Scientist: The site on this stress responsive alpha/beta barrel protein from Actinomycetes is mostly helical, with nonpolar side chains set among charges of both signs. How does a nanobody cover the greasy part while satisfying the charges?

The target is: MVTHTLVFAFPADMTDEDRAEFFREGSALVLGTGFAETYRHWPHVPLTDAVGQVLAPVFTPSAMAQVECRDFAAMRRLFAHPSLAAFVGRWQSRFPYQAVSVNTGPAQPE

The starting nanobody, numbered sequentially along its chain, is: QVQLVESGGGLVQVGGSLRLSCVVSGSFDSFILMGWYRQAPGKRREMVADISSRGYTYYAGSVKGRFTISRDNAKKTSYLQMNNVKPEDTGVYYCRLLSVDDYWGQGTQVTVSS

Colleague: We can judge by comparing each mutant with the parent, the best design so far. All structures and outcomes here are computed predictions, not measurements.

Scientist: True or false: the I32V, I51L mutant is predicted to bind less tightly than the starting design.

Colleague: False; it is predicted to bind more tightly and becomes the parent. In CDR1, Val32 covers target Ala28 and Leu29 as isoleucine does, while position 51 in CDR2 has no lasting target contact either way. Binder Arg54 also gains target Gly32. The smaller side chain may fit better, but neither edit can be credited alone.

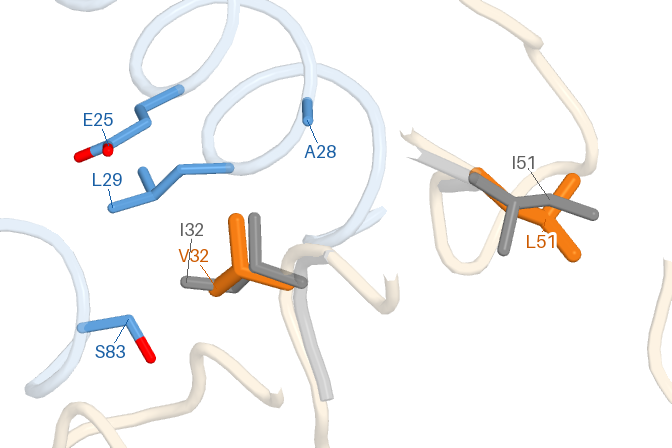
I32V and I51L with target Glu25, Ala28, Leu29 and Ser83, showing old side chains in gray, new ones in orange and target residues in blue. Each close-up shows one of several predicted models, with close polar atoms joined by dashes; the text goes by what most predictions agree on, which may be fewer bonds.

Scientist: Does the L33K, Y56L mutant lose predicted affinity?

Colleague: Yes, a great deal is expected to go. The parent's Leu33 rests against target Glu25 and Ala28, and its Tyr56 against target Leu31. The mutant cannot be placed reliably, so a cost for burying lysine's charge is only a guess.

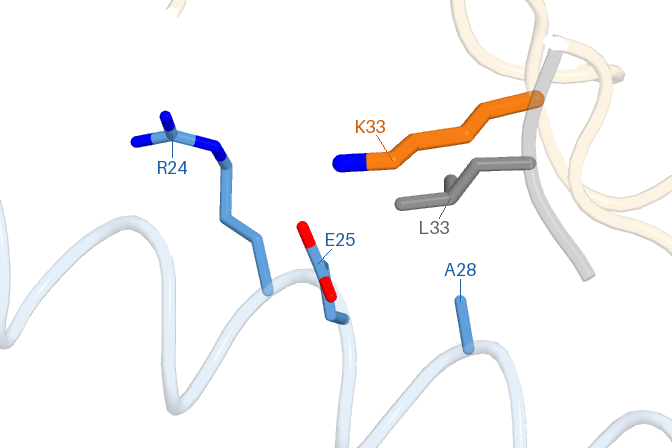
L33K with target Arg24, Glu25 and Ala28.

Scientist: Is the binder improved by R54P, L98F and D102T?

Colleague: It appears not; modelled binding worsens sharply, with no dependable pose. In the parent, Arg54 hydrogen-bonds to the backbone of target Leu31, while in CDR3 Leu98 lies against target Glu25 and Asp102 grazes target Arg90. Proline cannot donate that bond, and phenylalanine may crowd the helix, but the effects are inseparable.

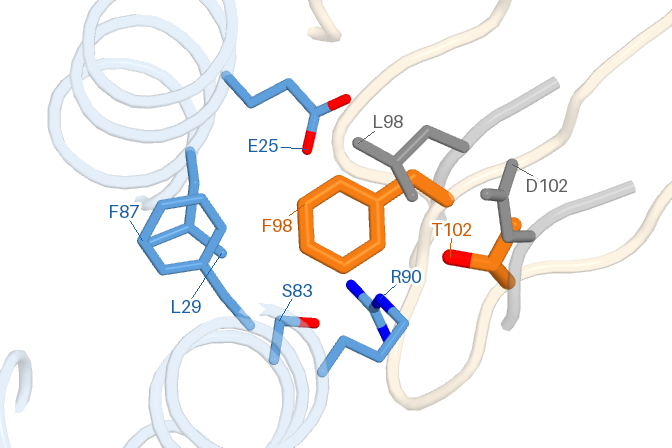
L98F and D102T with target Glu25, Leu29, Ser83, Phe87 and Arg90.

Scientist: After L33D, how well does the nanobody bind?

Colleague: Far less well, the prediction says, and its placement is uncertain. Aspartate would remove leucine's nonpolar cover from target Ala28 and bring a negative charge beside target Glu25. Since the lysine mutant also fares badly, I suspect this position needs leucine's packing more than either charge.

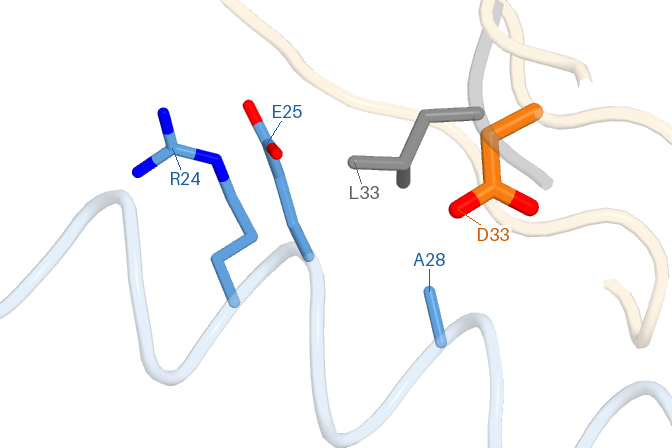
L33D laid onto the parent's pose, with target Arg24, Glu25 and Ala28.

Scientist: Does Y56E compromise predicted binding relative to the parent?

Colleague: No, it's a computed improvement, and it is carried forward. The parent's Tyr56 leans on target Leu31, whereas Glu56 finds no regular partner. That aromatic contact seems dispensable, though the contacts don't explain the gain.

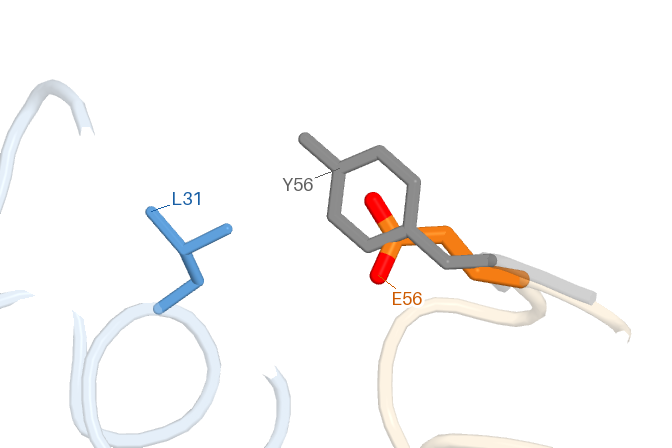
Y56E with target Leu31.

Scientist: Is the V32A, Y58E, S99E mutant expected to be a stronger binder?

Colleague: No, it is predicted to be much weaker. Binder Ala32 still meets target Ala28 and Leu29, but Glu58 only brushes target Arg24, against which tyrosine packs. Binder position 99 stays marginal. Binder Arg54 also loses target Gly32, and binder Leu98 loses target Arg90. Perhaps an opposite charge cannot replace packing along Arg24, though any of the edits could contribute.

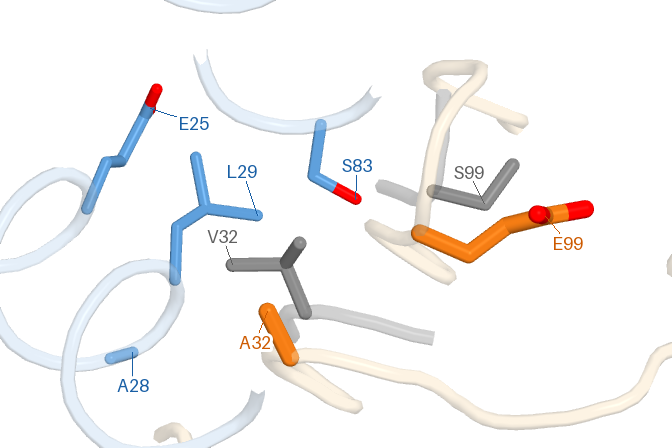
V32A and S99E with target Glu25, Ala28, Leu29 and Ser83.

Scientist: True or false: the D50P, R96K, S99D mutant is modelled as binding less tightly than the parent.

Colleague: True, far less tightly in the model. The salt bridges from binder Asp50 to target Arg24 and from binder Arg96 to target Glu25 vanish, and the nanobody shifts. Its Pro50 lies against the helix and its Asp99 hydrogen-bonds to target Ser83, apparently without compensating. Lys96 keeps the charge but holds no partner, hinting that arginine's reach matters.

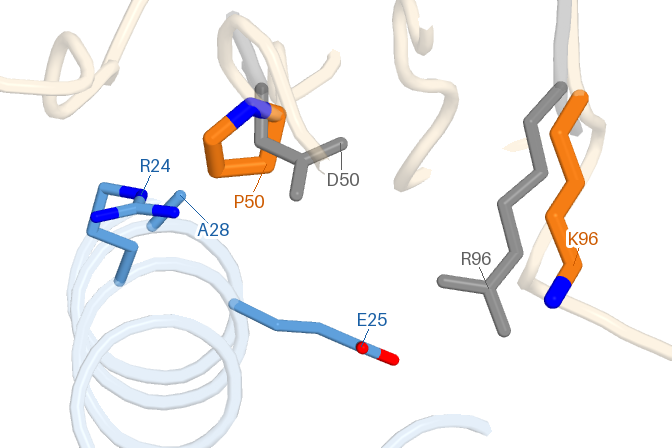
D50P and R96K, with the parent laid onto the new pose beside target Arg24, Glu25 and Ala28.

Scientist: Does the V32L mutant lose affinity in the model?

Colleague: Yes, predicted affinity falls. Binder Leu32 keeps target Leu29 but gives up Ala28, and binder Arg54 and Leu98 part from target Gly32 and Arg90, respectively. Leucine branches farther from the backbone than valine, which may suit this patch less well.

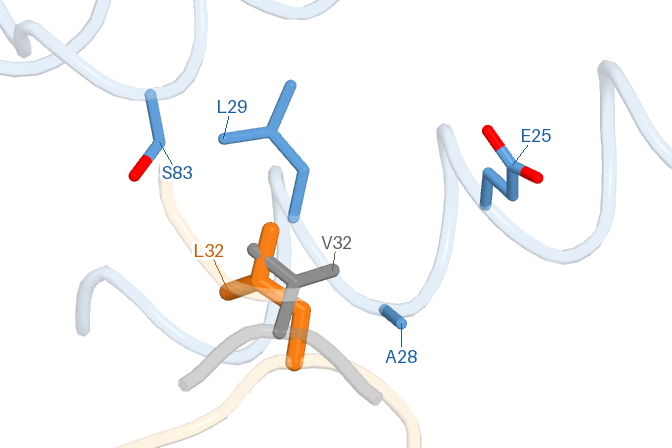
V32L with target Glu25, Ala28, Leu29 and Ser83.

Scientist: Is the binder improved by V32P?

Colleague: It appears not; computed binding worsens greatly. Binder Pro32 holds neither target Ala28 nor Leu29. The same Arg54 and Leu98 contacts go, along with the backbone hydrogen bond from binder Val100 to target Arg90, although binder Asp50 gains packing against target Arg24. Proline's constrained backbone may reshape CDR1.

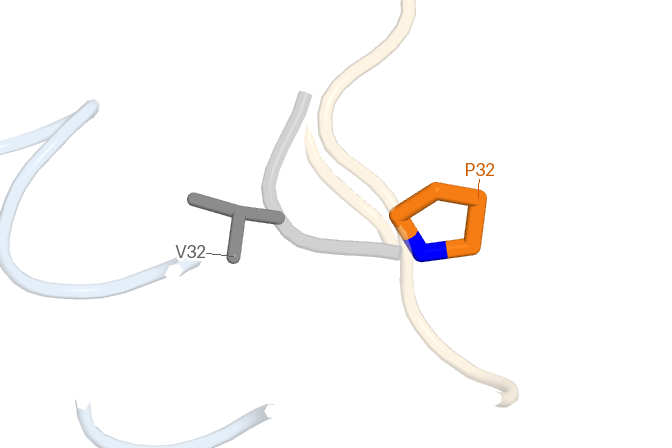
V32P, with the parent laid onto the new pose and no target residue near enough to draw.

Scientist: After R96H and D102N, how well does it bind?

Colleague: Much less well by prediction, and no trustworthy pose emerges. The parent's Arg96 pairs with target Glu25, and its Asp102 sits against target Arg90. Histidine is shorter and mostly neutral, and asparagine is uncharged, so both edits plausibly erode the charge match.

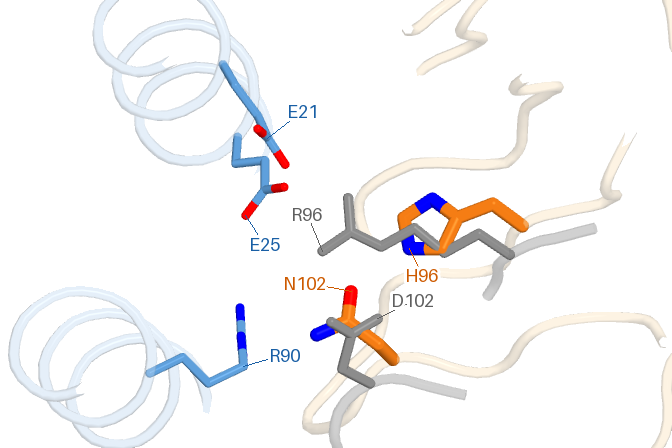
R96H and D102N with target Glu21, Glu25 and Arg90.

Scientist: Do S52D, Y58R and S99T compromise modelled binding?

Colleague: No, they are a predicted improvement, and this mutant becomes the parent. Binder Asp52 settles against target Ala28, which serine only skims. Binder Arg58 keeps the packing along target Arg24 despite their like charges and adds a hydrogen bond to target Ser27, while binder Thr99 stays peripheral. Framework Tyr37 gains a hydrogen bond to target Glu21 and binder Asp50 adds packing against Arg24, though binder Val100 loses its bond to target Arg90. The CDR2 aspartates may offset the added positive charge, but no edit is isolated.

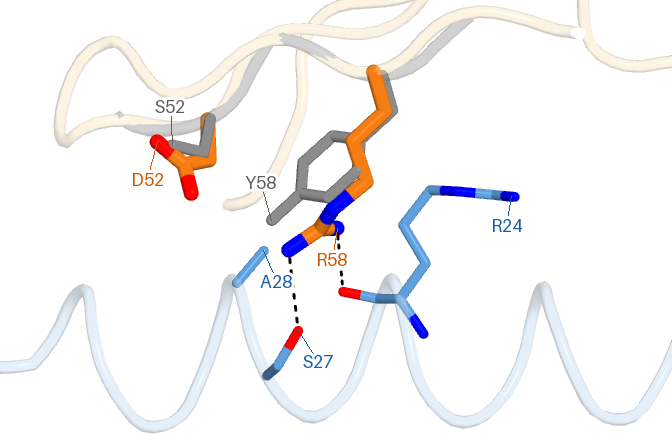
Y58R and S52D with target Arg24, Ser27 and Ala28.

Scientist: Is the D50W mutant predicted to be a stronger binder?

Colleague: No, it is modelled as weaker. Binder Trp50 touches target Arg24 and Ala28 but cannot form aspartate's salt bridge. Binder Leu33 and Leu98 both come away from target Glu25, and Leu33 from Ala28 too, suggesting that the bulky ring props the surfaces apart.

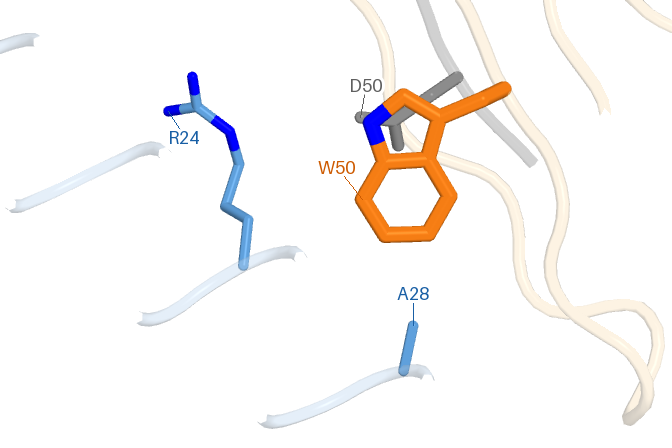
D50W with target Arg24 and Ala28.

Scientist: True or false: the L33M, D50T, R58Y mutant is expected to bind less tightly than the parent.

Colleague: True; predicted binding is far poorer, with no reliable arrangement to inspect. Threonine cannot make the salt bridge to target Arg24, tyrosine may forfeit the bond to target Ser27, and flexible methionine may cover target Ala28 less snugly. Their shares are unknown.

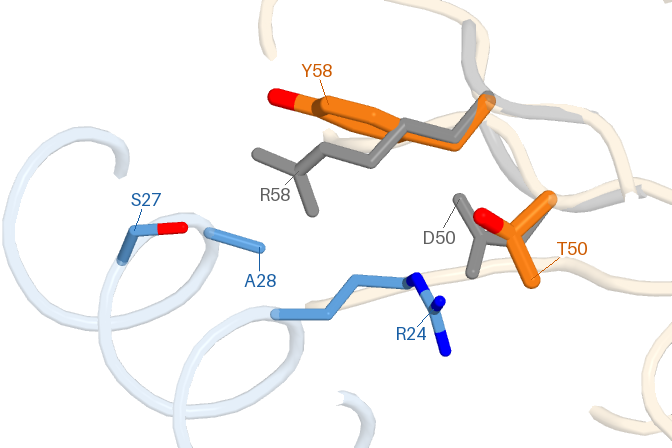
R58Y and D50T laid onto the parent's pose, with target Arg24, Ser27 and Ala28.

Scientist: Does the V32W, D50I, R54V mutant lose computed affinity?

Colleague: Yes, the predicted loss is large, and the pose is unresolved. Tryptophan is probably too big for valine's place at target Ala28 and Leu29. Isoleucine removes the charge facing target Arg24, and valine may fall short of target Leu31 and Gly32, which binder Arg54 reaches.

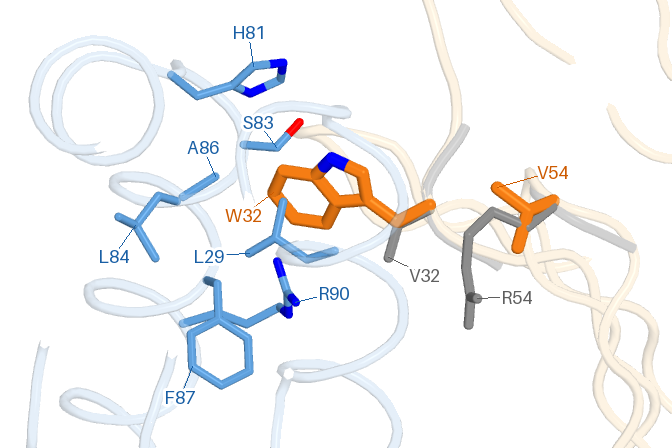
V32W and R54V laid onto the parent's pose, with target residues including Leu29, Ser83, Phe87 and Arg90.

Scientist: Is the binder improved by D52T, R58Y and V100I?

Colleague: It appears not; predicted binding worsens. Binder Thr52 and Ile100 preserve the contacts with target Ala28 and Pro82, respectively. Binder Tyr58 still lines target Arg24 but lacks the bond to Ser27, and binder Tyr37 loses target Glu21. Those missing hydrogen bonds may account for the decline.

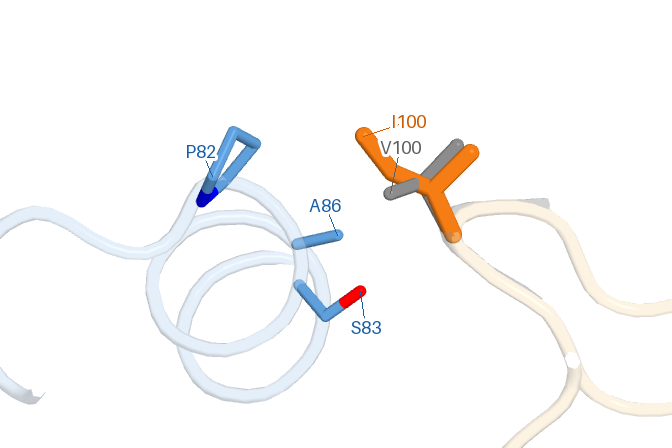
V100I with target Pro82, Ser83 and Ala86.

Scientist: After D50R, D52L and R54Q, how well does it bind?

Colleague: It is expected to bind far less well, and its position is in doubt. Binder Arg50 would face target Arg24 with repulsion in place of a salt bridge, with binder Arg58 also nearby. The other edits could disturb the parent's packing at target Ala28, Leu31 and Gly32.

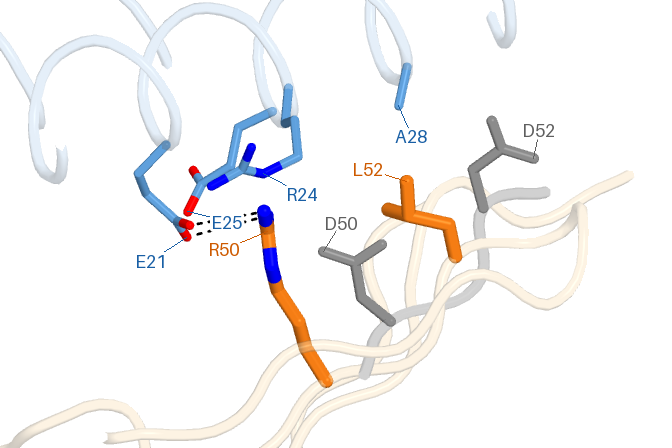
D50R and D52L with target Glu21, Arg24, Glu25 and Ala28.

Scientist: Which design comes out best overall?

Colleague: The one carrying I32V, I51L, S52D, Y56E, Y58R and S99T. It is predicted to bind far better than the start, with a confidently modelled interface.

Its sequence is: QVQLVESGGGLVQVGGSLRLSCVVSGSFDSFVLMGWYRQAPGKRREMVADLDSRGETRYAGSVKGRFTISRDNAKKTSYLQMNNVKPEDTGVYYCRLLTVDDYWGQGTQVTVSS

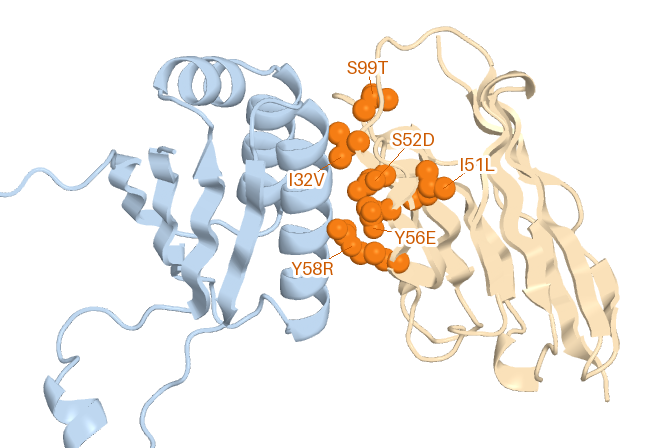
The final complex, with the target in pale blue, the binder in pale orange and side chains that differ from the start as orange spheres.

Scientist: So what does this target want from a binder?

Colleague: The predictions favor closely fitted aliphatic side chains over target Glu25, Ala28 and Leu29, supplied by binder Val32, Leu33 and Leu98. Around them they favor paired charges: binder Asp50 with target Arg24, and binder Arg96 with target Glu21 and Glu25. Framework Arg44 also pairs with target Asp18, though no edit tests it. Long polar side chains seem to suit the edge, where binder Arg54 reaches target Leu31 and Gly32 and binder Arg58 bonds to target Ser27. At binder position 56, glutamate is preferred to tyrosine.

Single edits argue against leucine or proline at binder position 32, aspartate at 33 and tryptophan at 50. Every mutant replacing binder Asp50, Arg54 or Arg96 is also predicted to bind worse, though most of that evidence comes from combined edits.